Q: The target is the bacterial ribonuclease VapC: MRIVVLDTSALIRLYIPDGPFPDGLEEHLAAAWRAETTLVIPELALVEIAQVLWKKEKAGKIRPSESQEIIAAVMDLPLEVVGHRTFLMDSLTFARRHGLTVYDAVFLSLAAKRGAELVTADSRLKKAFIDSEKYI

The starting binder is a nanobody: QVQLVESGGGLVQAGGSLRLSCAASGFTVSKDYMAWYRQAPGKEREWVAAIGKLFDWAKYADSVKGRFTISRDNAKNTVYLQMNSLKPEDTAVYYCYVYTADKYWGQGTQVTVSA

Backbone model:
């Protein structure tokens, strides 16, 4: 069974149409509903979604009721939510190597730990993932 | 089966306007991510505008912001792209895109903007 890590930007893009869907998001989500693919996120991603929505509320771009609907929709997705204690040190290593925040590097280290593909709308994180595959 | 049929393309002089339509069947457009993409000869398909999955939030590529408006009409199961102040660089085949349980593309409609 294929394992796919989604980052916060991919999850947000599902509901806030700031651009195209990240490559593969549609196919992987359809496969997850068919139980052919496991979608994985670190629990941190749920906190980050809430923070993104709160920033958009403060900027007057969305209403609180819209944030509530988005959070509810995310909670209904076929996601495996995992703790990040076992790959936290690796996340710091990836952050140093790729010039990322630790918050972003958590997604990269989770993908590496699970042998997963990474789906993201963030070009810096996508580049870091591709680079990490070349160097094992 | 989901089907998307684009219409409304054509030849127009720079500064003119066109309204593209995307008639959908096999699903209801009111709750799905829907977008317009375009592809000029020899270039990659680029994202132009979208309406969000849960709400009628519309977003635009910087190159069309202020000139193009995406909308949907739930009664007609149709998505529109109103294109104003057209420029020769807007010349392309315009594709309707929907994500519901899977992704679907229309066949495209040609827009040609003459100088």
């Amino acid at each position: 069974m294929r394992i796919v890590v989604l980052d916060t930007s991919a999850l947000i893009r599902l509901y806030i149409p700031d651009g195209p869907f990240p490559d593969g998001l549609e196919e992987h989500l359809a496969a997850a509903w068919r139980a052919e693919t496991t979608l994985v996120i670190p629990e941190l991603a749920l906190v980050e979604i809430a923070q993104v929505l709160w920033k958009k509320e403060k900027a007057g771009k969305i209403r609180p009721s819209e944030s509530q609907e988005i959070i509810a929709a995310v909670m209904d997705l076929p996601l495996e939510v995992v703790g990040h204690r076992t790959f936290l040190m690796d996340s710091l290593t990836f952050a140093r190597r790729h010039g990322l925040t630790v918050y972003d590097a958590v997604f990269l280290s989770l993908a590496a730990k699970r042998g997963a593909e990474l789906v993201t709308a963030d070009s810096r994180l996508k580049k870091a993932f591709i680079d990490s595959e070349k160097y094992i | 089966q989901v089907q998307l049929v684009e219409s409304g393309g054509g030849l127009v002089q720079a500064g003119g306007s066109l309204r593209l339509s995307c008639a959908a069947s096999g699903f209801t457009v009111s709750k799905d991510y829907m977008a317009w993409y375009r592809q000029a000869p020899g270039k990659e398909r680029e994202w132009v505008a979208a309406i969000g999955k849960l709400f009628d939030w519309a977003k635009y590529a910087d190159s069309v912001k202020g000139r193009f408006t995406i909308s949907r009409d739930n009664a007609k199961n149709t998505v529109y792209l109103q294109m104003n102040s057209l420029k020769p660089e807007d010349t392309a085949v315009y594709y309707c895109y929907v994500y519901t349980a899977d992704k679907y593309w229309g066949q495209g409609t040609q827009v040609t903007v003459s100088a």

Where do they meet?

A: At a patch of target helices and loops, with both chains numbered sequentially. The binder's CDR2 lies against the target's Tyr15 to Asp18, Ile62, Glu66, Glu69 and Ile70, while CDR3 reaches Phe21, Glu26, Glu27 and Leu29. In CDR1, Tyr33 meets the target's Phe21 and hydrogen-bonds to its Gly19 backbone. Every structure and binding effect here is computed, and none is measured.

Q: Which way does affinity shift with valine in place of the binder's Ala50, glycine in place of Ile51 and tyrosine in place of Lys53?

A: Downward, by prediction, so the start remains the running best. Ala50 and Ile51 graze the target's Pro17, and Lys53 rests against its Tyr15. The new design has no reliable placement, and no single replacement can be blamed.

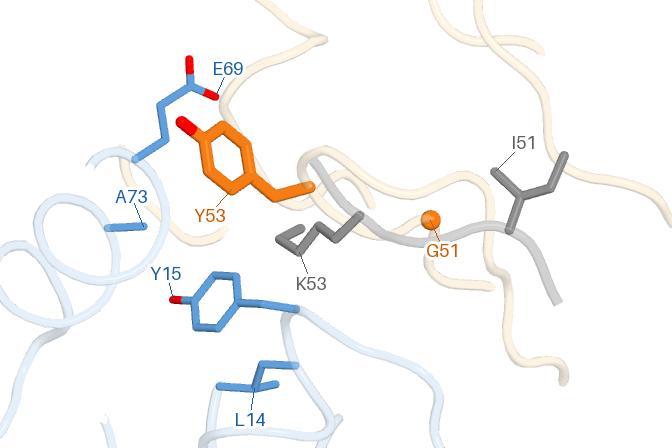
Tyrosine in place of Lys53 and glycine in place of Ile51 near the target's Leu14, Tyr15 and Glu69, with old side chains gray, new ones orange and target residues blue. Each close-up shows one of several predicted models, with close polar atoms joined by dashes; some don't hold up in repeat predictions, and the text doesn't count them.

Q: True or false: with arginine in place of Ala101, the design binds less tightly than the running best.

A: False; it is predicted to bind far more tightly and becomes the running best. Alanine only brushes the target's Ala30, whereas arginine reaches the target's Trp33. A long, positively charged side chain suits an aromatic ring, which may explain the gain.

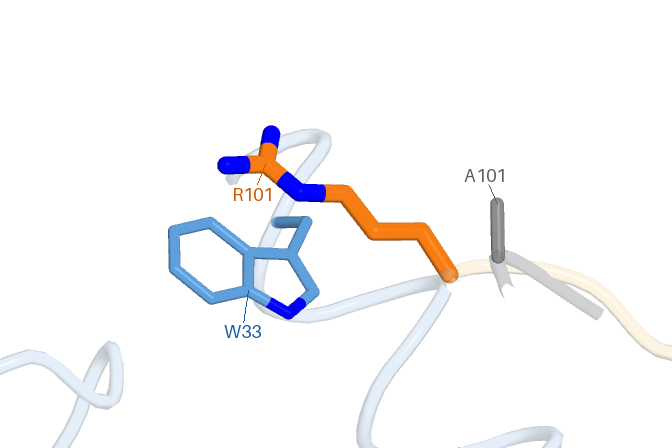
Arginine in place of Ala101, with the target's Trp33.

Q: How would the binder fare with glutamine in place of Tyr33, phenylalanine in place of Trp57 and arginine in place of Tyr99?

A: Likely far worse, with no dependable pose. The original rings cover much nonpolar target surface: Tyr33 meets Pro17 and Phe21; Trp57 meets Ile16, Ile62, Glu66 and Ile70; Tyr99 meets Leu14, Phe21, Glu26 and Leu29. Polar replacements may suit that surface poorly, but their effects are not separated.

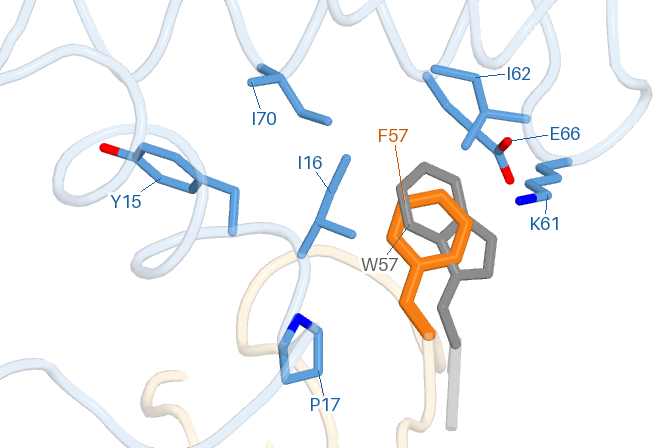
Phenylalanine in place of Trp57, with the target's Ile16, Ile62, Glu66 and Ile70.

Q: Where does glycine in place of Asp102 send affinity?

A: Sharply downward in the prediction, which leaves the pose uncertain. Aspartate scarcely contacts the target's Ala30, so contacts do not explain this. Glycine might loosen CDR3 between Arg101 and Lys103.

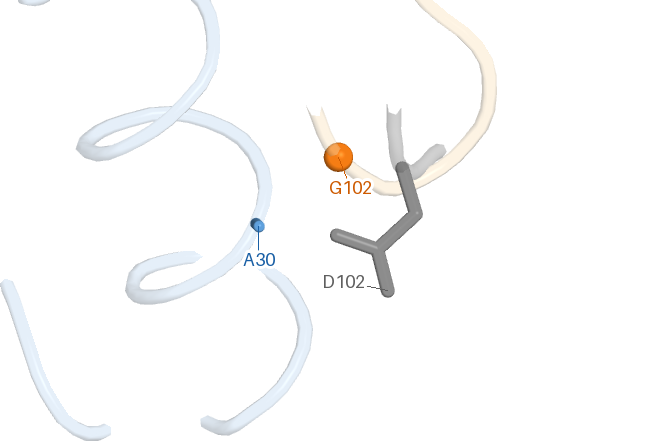
Glycine in place of Asp102, with the target's Ala30.

Q: True or false: serine in place of Lys53 weakens binding.

A: True; predicted binding is far weaker, with no trustworthy pose. In the running best, Lys53 lies along the target's Leu14 and Tyr15, and its backbone hydrogen-bonds to that of Leu14. Short, polar serine may be a poor substitute for lysine's hydrocarbon stem.

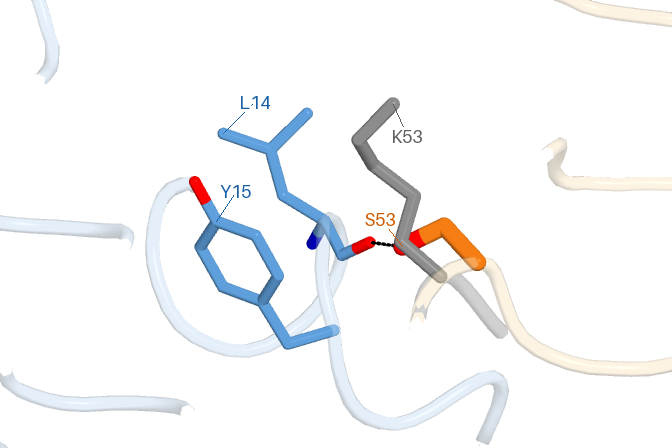
Serine in place of Lys53, with the target's Leu14 and Tyr15.

Q: Were the binder to carry only phenylalanine in place of Trp57, how would it compare with the running best?

A: Likely better, and it is carried forward. Phenylalanine keeps the contacts with the target's Ile16, Ile62 and Glu66 and gives up Ile70, so the smaller ring may simply fit more comfortably. This suggests that the earlier combined loss comes from Gln33, Arg99 or both.

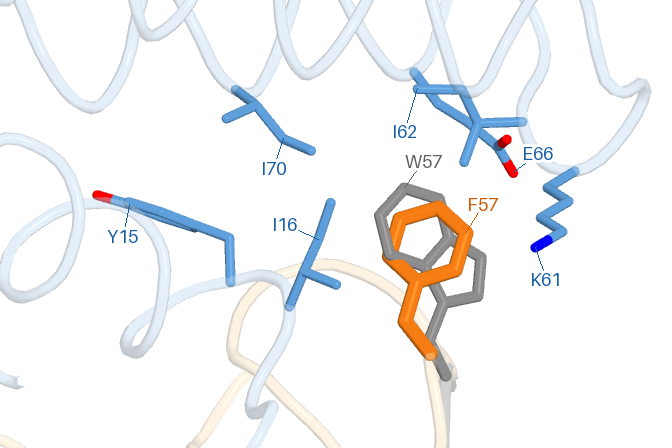
Phenylalanine in place of Trp57, with the target's Ile16, Ile62, Glu66 and Ile70.

Q: In which direction does serine in place of Gly52 move affinity?

A: Steeply downward, as modelled, and the binder has no clear placement. Glycine lightly touches the target's Leu14, Tyr15 and Pro17. There may be no room for a side chain, or CDR2 may need a backbone shape that favors glycine.

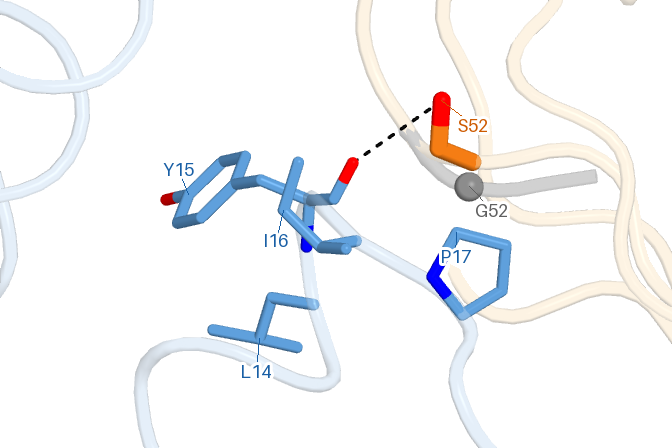
Serine in place of Gly52, with the target's Leu14, Tyr15, Ile16 and Pro17.

Q: True or false: alanine in place of Lys53 gives looser binding than the running best.

A: True, by prediction, so lysine stays. Alanine keeps the backbone hydrogen bond to the target's Leu14 and the contacts with Leu14 and Tyr15. The binder's Tyr33 even gains contact with Leu14, and its Tyr97 with Glu26. The contacts therefore do not explain the loss.

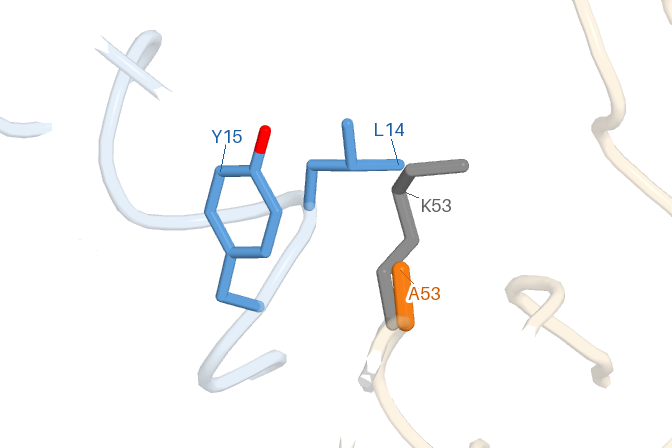
Alanine in place of Lys53, with the target's Leu14 and Tyr15.

Q: How would a design with glutamate in place of Lys103 fare?

A: Likely much worse, without a convincing pose. Lysine forms a salt bridge with the target's Glu27. Glutamate would bring a negative charge toward both Glu27 and neighboring Glu26, presumably turning attraction into repulsion.

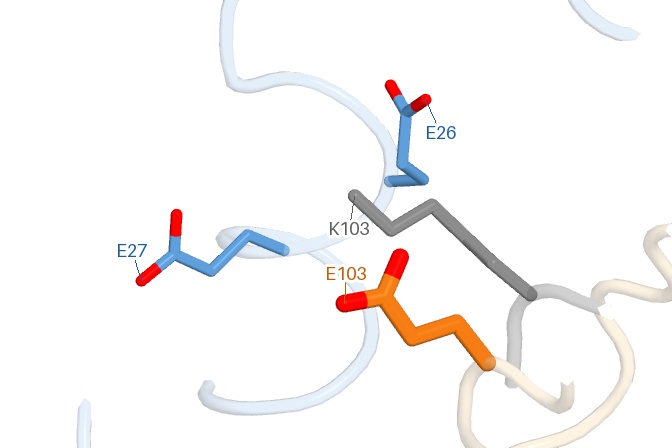
Glutamate in place of Lys103, with the target's Glu26 and Glu27.

Q: Which way does affinity go with alanine in place of Gly52?

A: Far downward, the prediction says, and the pose is unresolved. Even a methyl group seems unwelcome beside the target's Leu14, Tyr15 and Pro17. Since serine also fares badly, space or backbone geometry is a likelier cause than polarity.

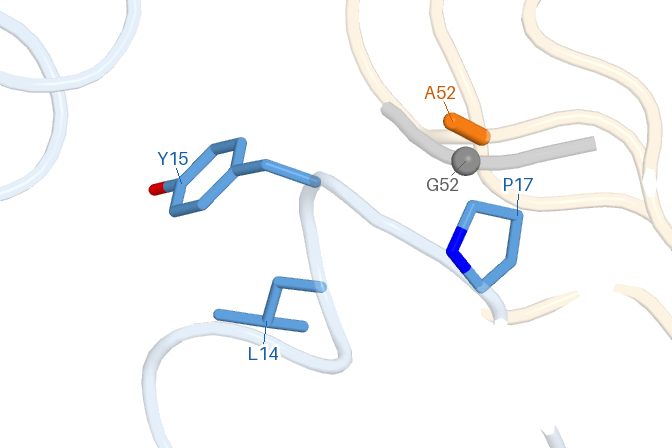
Alanine in place of Gly52, with the target's Leu14, Tyr15 and Pro17.

Q: True or false: binding weakens with arginine in place of Gly52, glycine in place of Leu54 and glycine in place of Tyr97.

A: True; it is expected to weaken greatly, and no firm pose emerges. Arginine enters a position that seems to reject even alanine. The glycines remove the leucine that contacts the target's Tyr15 and Ile70 and the tyrosine that hydrogen-bonds to its Glu26. Any of these could contribute.

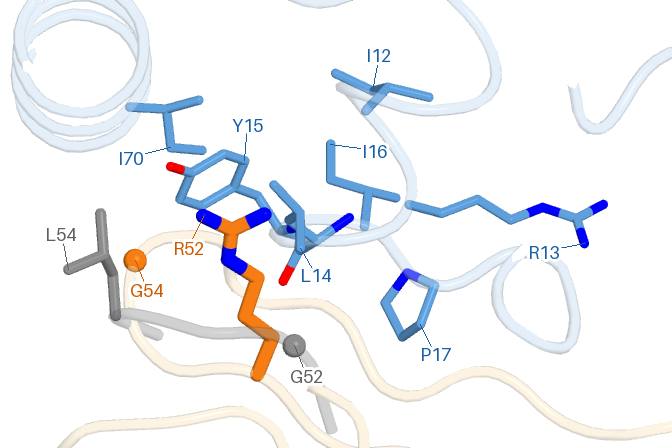
Arginine in place of Gly52 and glycine in place of Leu54, laid onto the earlier design's pose near the target's Leu14, Tyr15, Pro17 and Ile70.

Q: Were the binder to carry proline in place of Phe55, how would it do?

A: Likely far worse, with its placement in doubt. Phenylalanine spreads over the target's Glu66, Glu69 and Ile70. Proline offers less surface and restricts the backbone, so it may both shed contacts and distort CDR2.

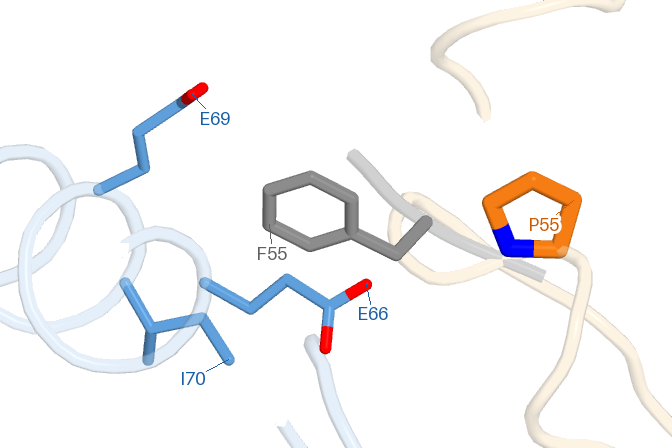
Proline in place of Phe55, laid onto the earlier design's pose near the target's Glu66, Glu69 and Ile70.

Q: How does phenylalanine in place of Tyr33 shift affinity?

A: Strongly downward in the prediction, with no settled pose. Tyrosine rests against the target's Pro17 and Phe21, and phenylalanine lacks only its hydroxyl. That group may supply a polar contact, although the starting design's hydrogen bond to the target's Gly19 does not appear in the running best.

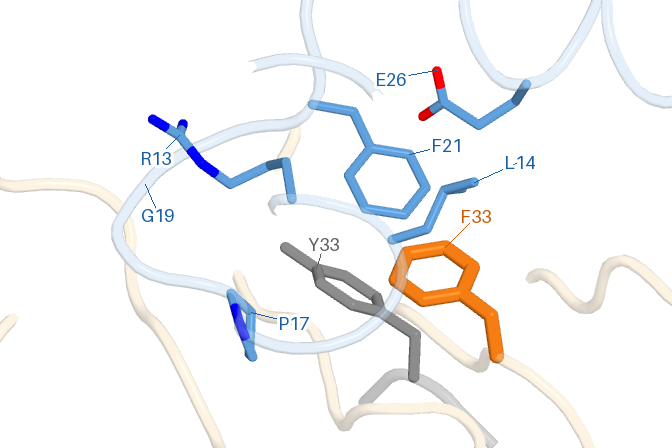
Phenylalanine in place of the binder's Tyr33, with the target's Pro17, Gly19 and Phe21.

Q: True or false: tryptophan in place of Tyr33 makes binding less tight.

A: True; computed binding is much weaker, and the pose is unreliable. The larger ring may fit poorly against the target's Pro17 and Phe21. Together with the phenylalanine result, this suggests that being aromatic is not enough here.

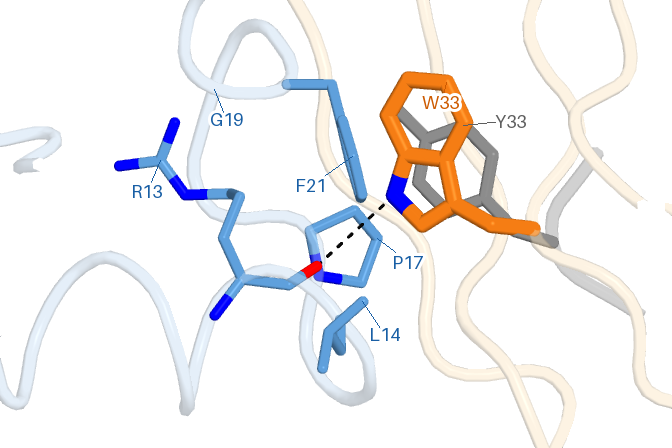
Tryptophan in place of the binder's Tyr33, with the target's Pro17, Gly19 and Phe21.

Q: How would the binder fare with phenylalanine in place of Lys53, histidine in place of Tyr99 and asparagine in place of Lys103?

A: Likely far worse, with no credible pose. Asparagine cannot form the salt bridge to the target's Glu27, histidine brings a smaller, polar ring to its Leu14 and Phe21, and phenylalanine adds bulk beside its Tyr15. Their shares of the loss are unknown.

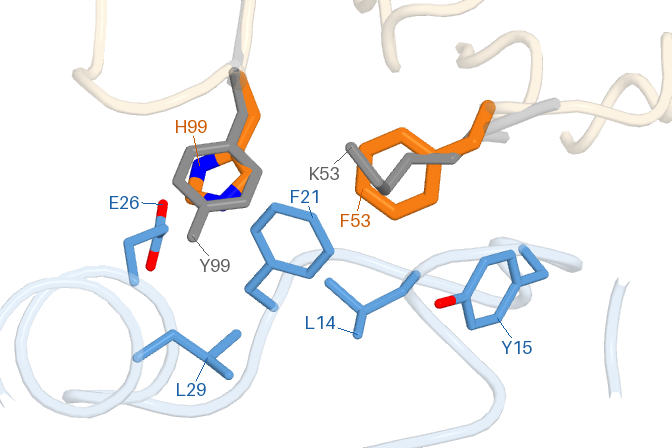
Histidine in place of Tyr99 and phenylalanine in place of Lys53, laid onto the earlier design's pose near the target's Leu14, Tyr15, Phe21 and Glu26.

Q: Where does affinity head with alanine in place of Lys53, proline in place of Phe57 and phenylalanine in place of Tyr99?

A: Well downward; a large drop is predicted. Proline loses the ring's contacts with the target's Ile16, Ile62 and Glu66, merely skimming Tyr15 and Pro17. Ala53 keeps its backbone hydrogen bond but loses its other contact with the target's Leu14, and Phe99 trades the target's Phe21 for Leu29. New contacts elsewhere do not compensate. Alanine is already unfavorable alone, and proline plausibly deepens the loss.

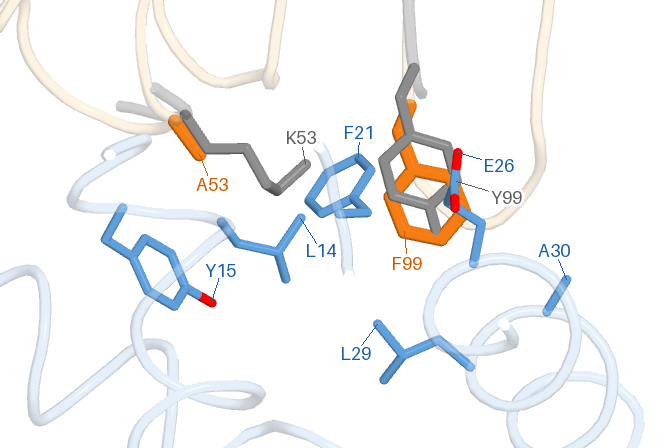
Phenylalanine in place of Tyr99 and alanine in place of Lys53, with the target's Leu14, Tyr15, Phe21, Glu26 and Leu29.

Q: True or false: binding loosens with valine in place of Ile51, arginine in place of Lys59 and phenylalanine in place of Tyr99.

A: False; it is predicted to tighten, and all three enter the running best. Valine grazes the target's Pro17 as isoleucine does. Arginine keeps lysine's contact with Pro17 and salt bridge to Asp18, and still sits near the target's like-charged Lys56. Phenylalanine retains the target's Leu14, Phe21 and Glu26 and adds Leu29. A nonpolar ring may suit that largely hydrophobic patch, but no replacement can be credited alone.

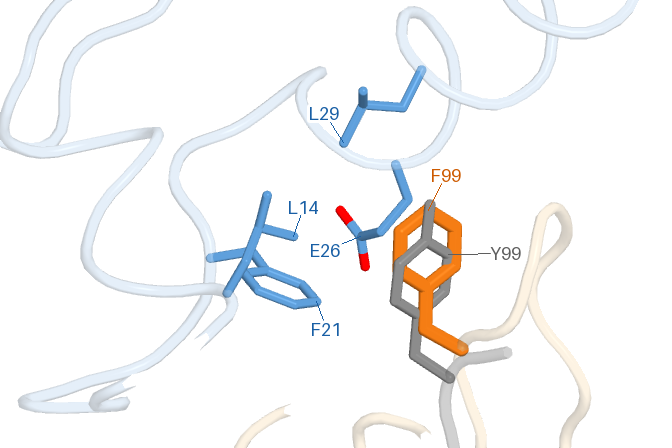
Phenylalanine in place of Tyr99, with the target's Leu14, Phe21, Glu26 and Leu29.

Q: Were the binder to carry arginine in place of Tyr33, how would it compare?

A: Likely far worse. Arginine keeps the contacts with the target's Pro17 and Phe21 and hydrogen-bonds to the backbone of its Arg13 and Gly19, while the binder's Tyr97 gains Phe21. However, the target's Leu14 loses both its backbone hydrogen bond with Lys53 and its contact with Phe99. The new bonds appear to come at the expense of the surrounding fit.

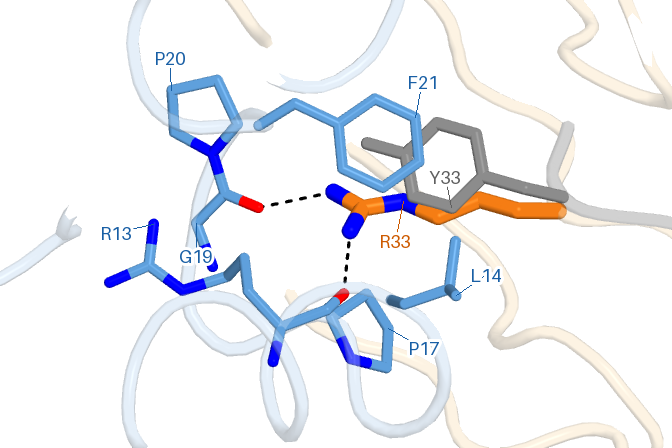
Arginine in place of the binder's Tyr33, with the target's Arg13, Leu14, Pro17, Gly19 and Phe21.

Q: Which design is best overall?

A: The one combining Val51, Phe57, Arg59, Phe99 and Arg101, which has a confidently modelled interface and is predicted to bind far better than the start: QVQLVESGGGLVQAGGSLRLSCAASGFTVSKDYMAWYRQAPGKEREWVAAVGKLFDFARYADSVKGRFTISRDNAKNTVYLQMNSLKPEDTAVYYCYVFTRDKYWGQGTQVTVSA

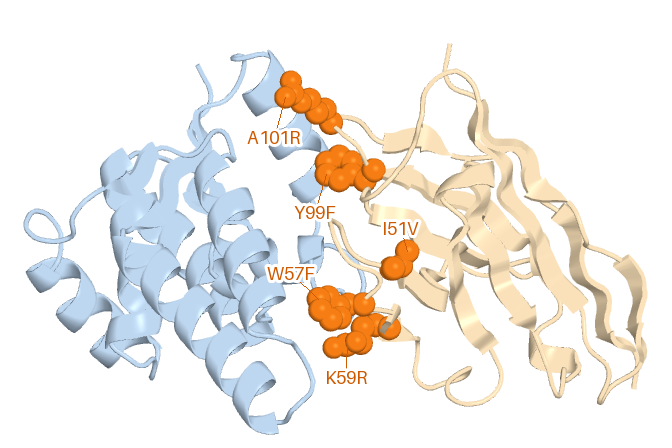
The final complex, with the target pale blue, the binder pale orange and side chains that differ from the start as orange spheres.

Q: What does this target want from a binder?

A: The predictions favor a close-fitting, largely nonpolar center with positive charges around it. In CDR2, that means glycine at 52, lysine at 53 along the target's Leu14 and Tyr15, and Leu54 and Phe55 over its Ile70. At 57, phenylalanine is preferred to tryptophan against the target's Ile16 and Ile62. Position 33 favors tyrosine over every alternative tried, and the framework's Trp47 lies against the target's Gly19 and Pro20.

In CDR3, the favored design has Tyr97 hydrogen-bonding to the target's Glu26 and Phe99 against its Leu14, Phe21 and Leu29. Arg101 at the target's Trp33 gives the largest predicted gain. Lys103 pairs with the target's Glu27, and CDR2's Arg59 with its Asp18, though Arg59, Phe99 and Val51 are supported only as a group.

The predictions disfavor a side chain at 52, a short one at 53, glycine at 102, a negative charge at 103 and proline at 55, and probably proline at 57 too. They also caution against chasing extra hydrogen bonds that disturb the fit around the target's Leu14.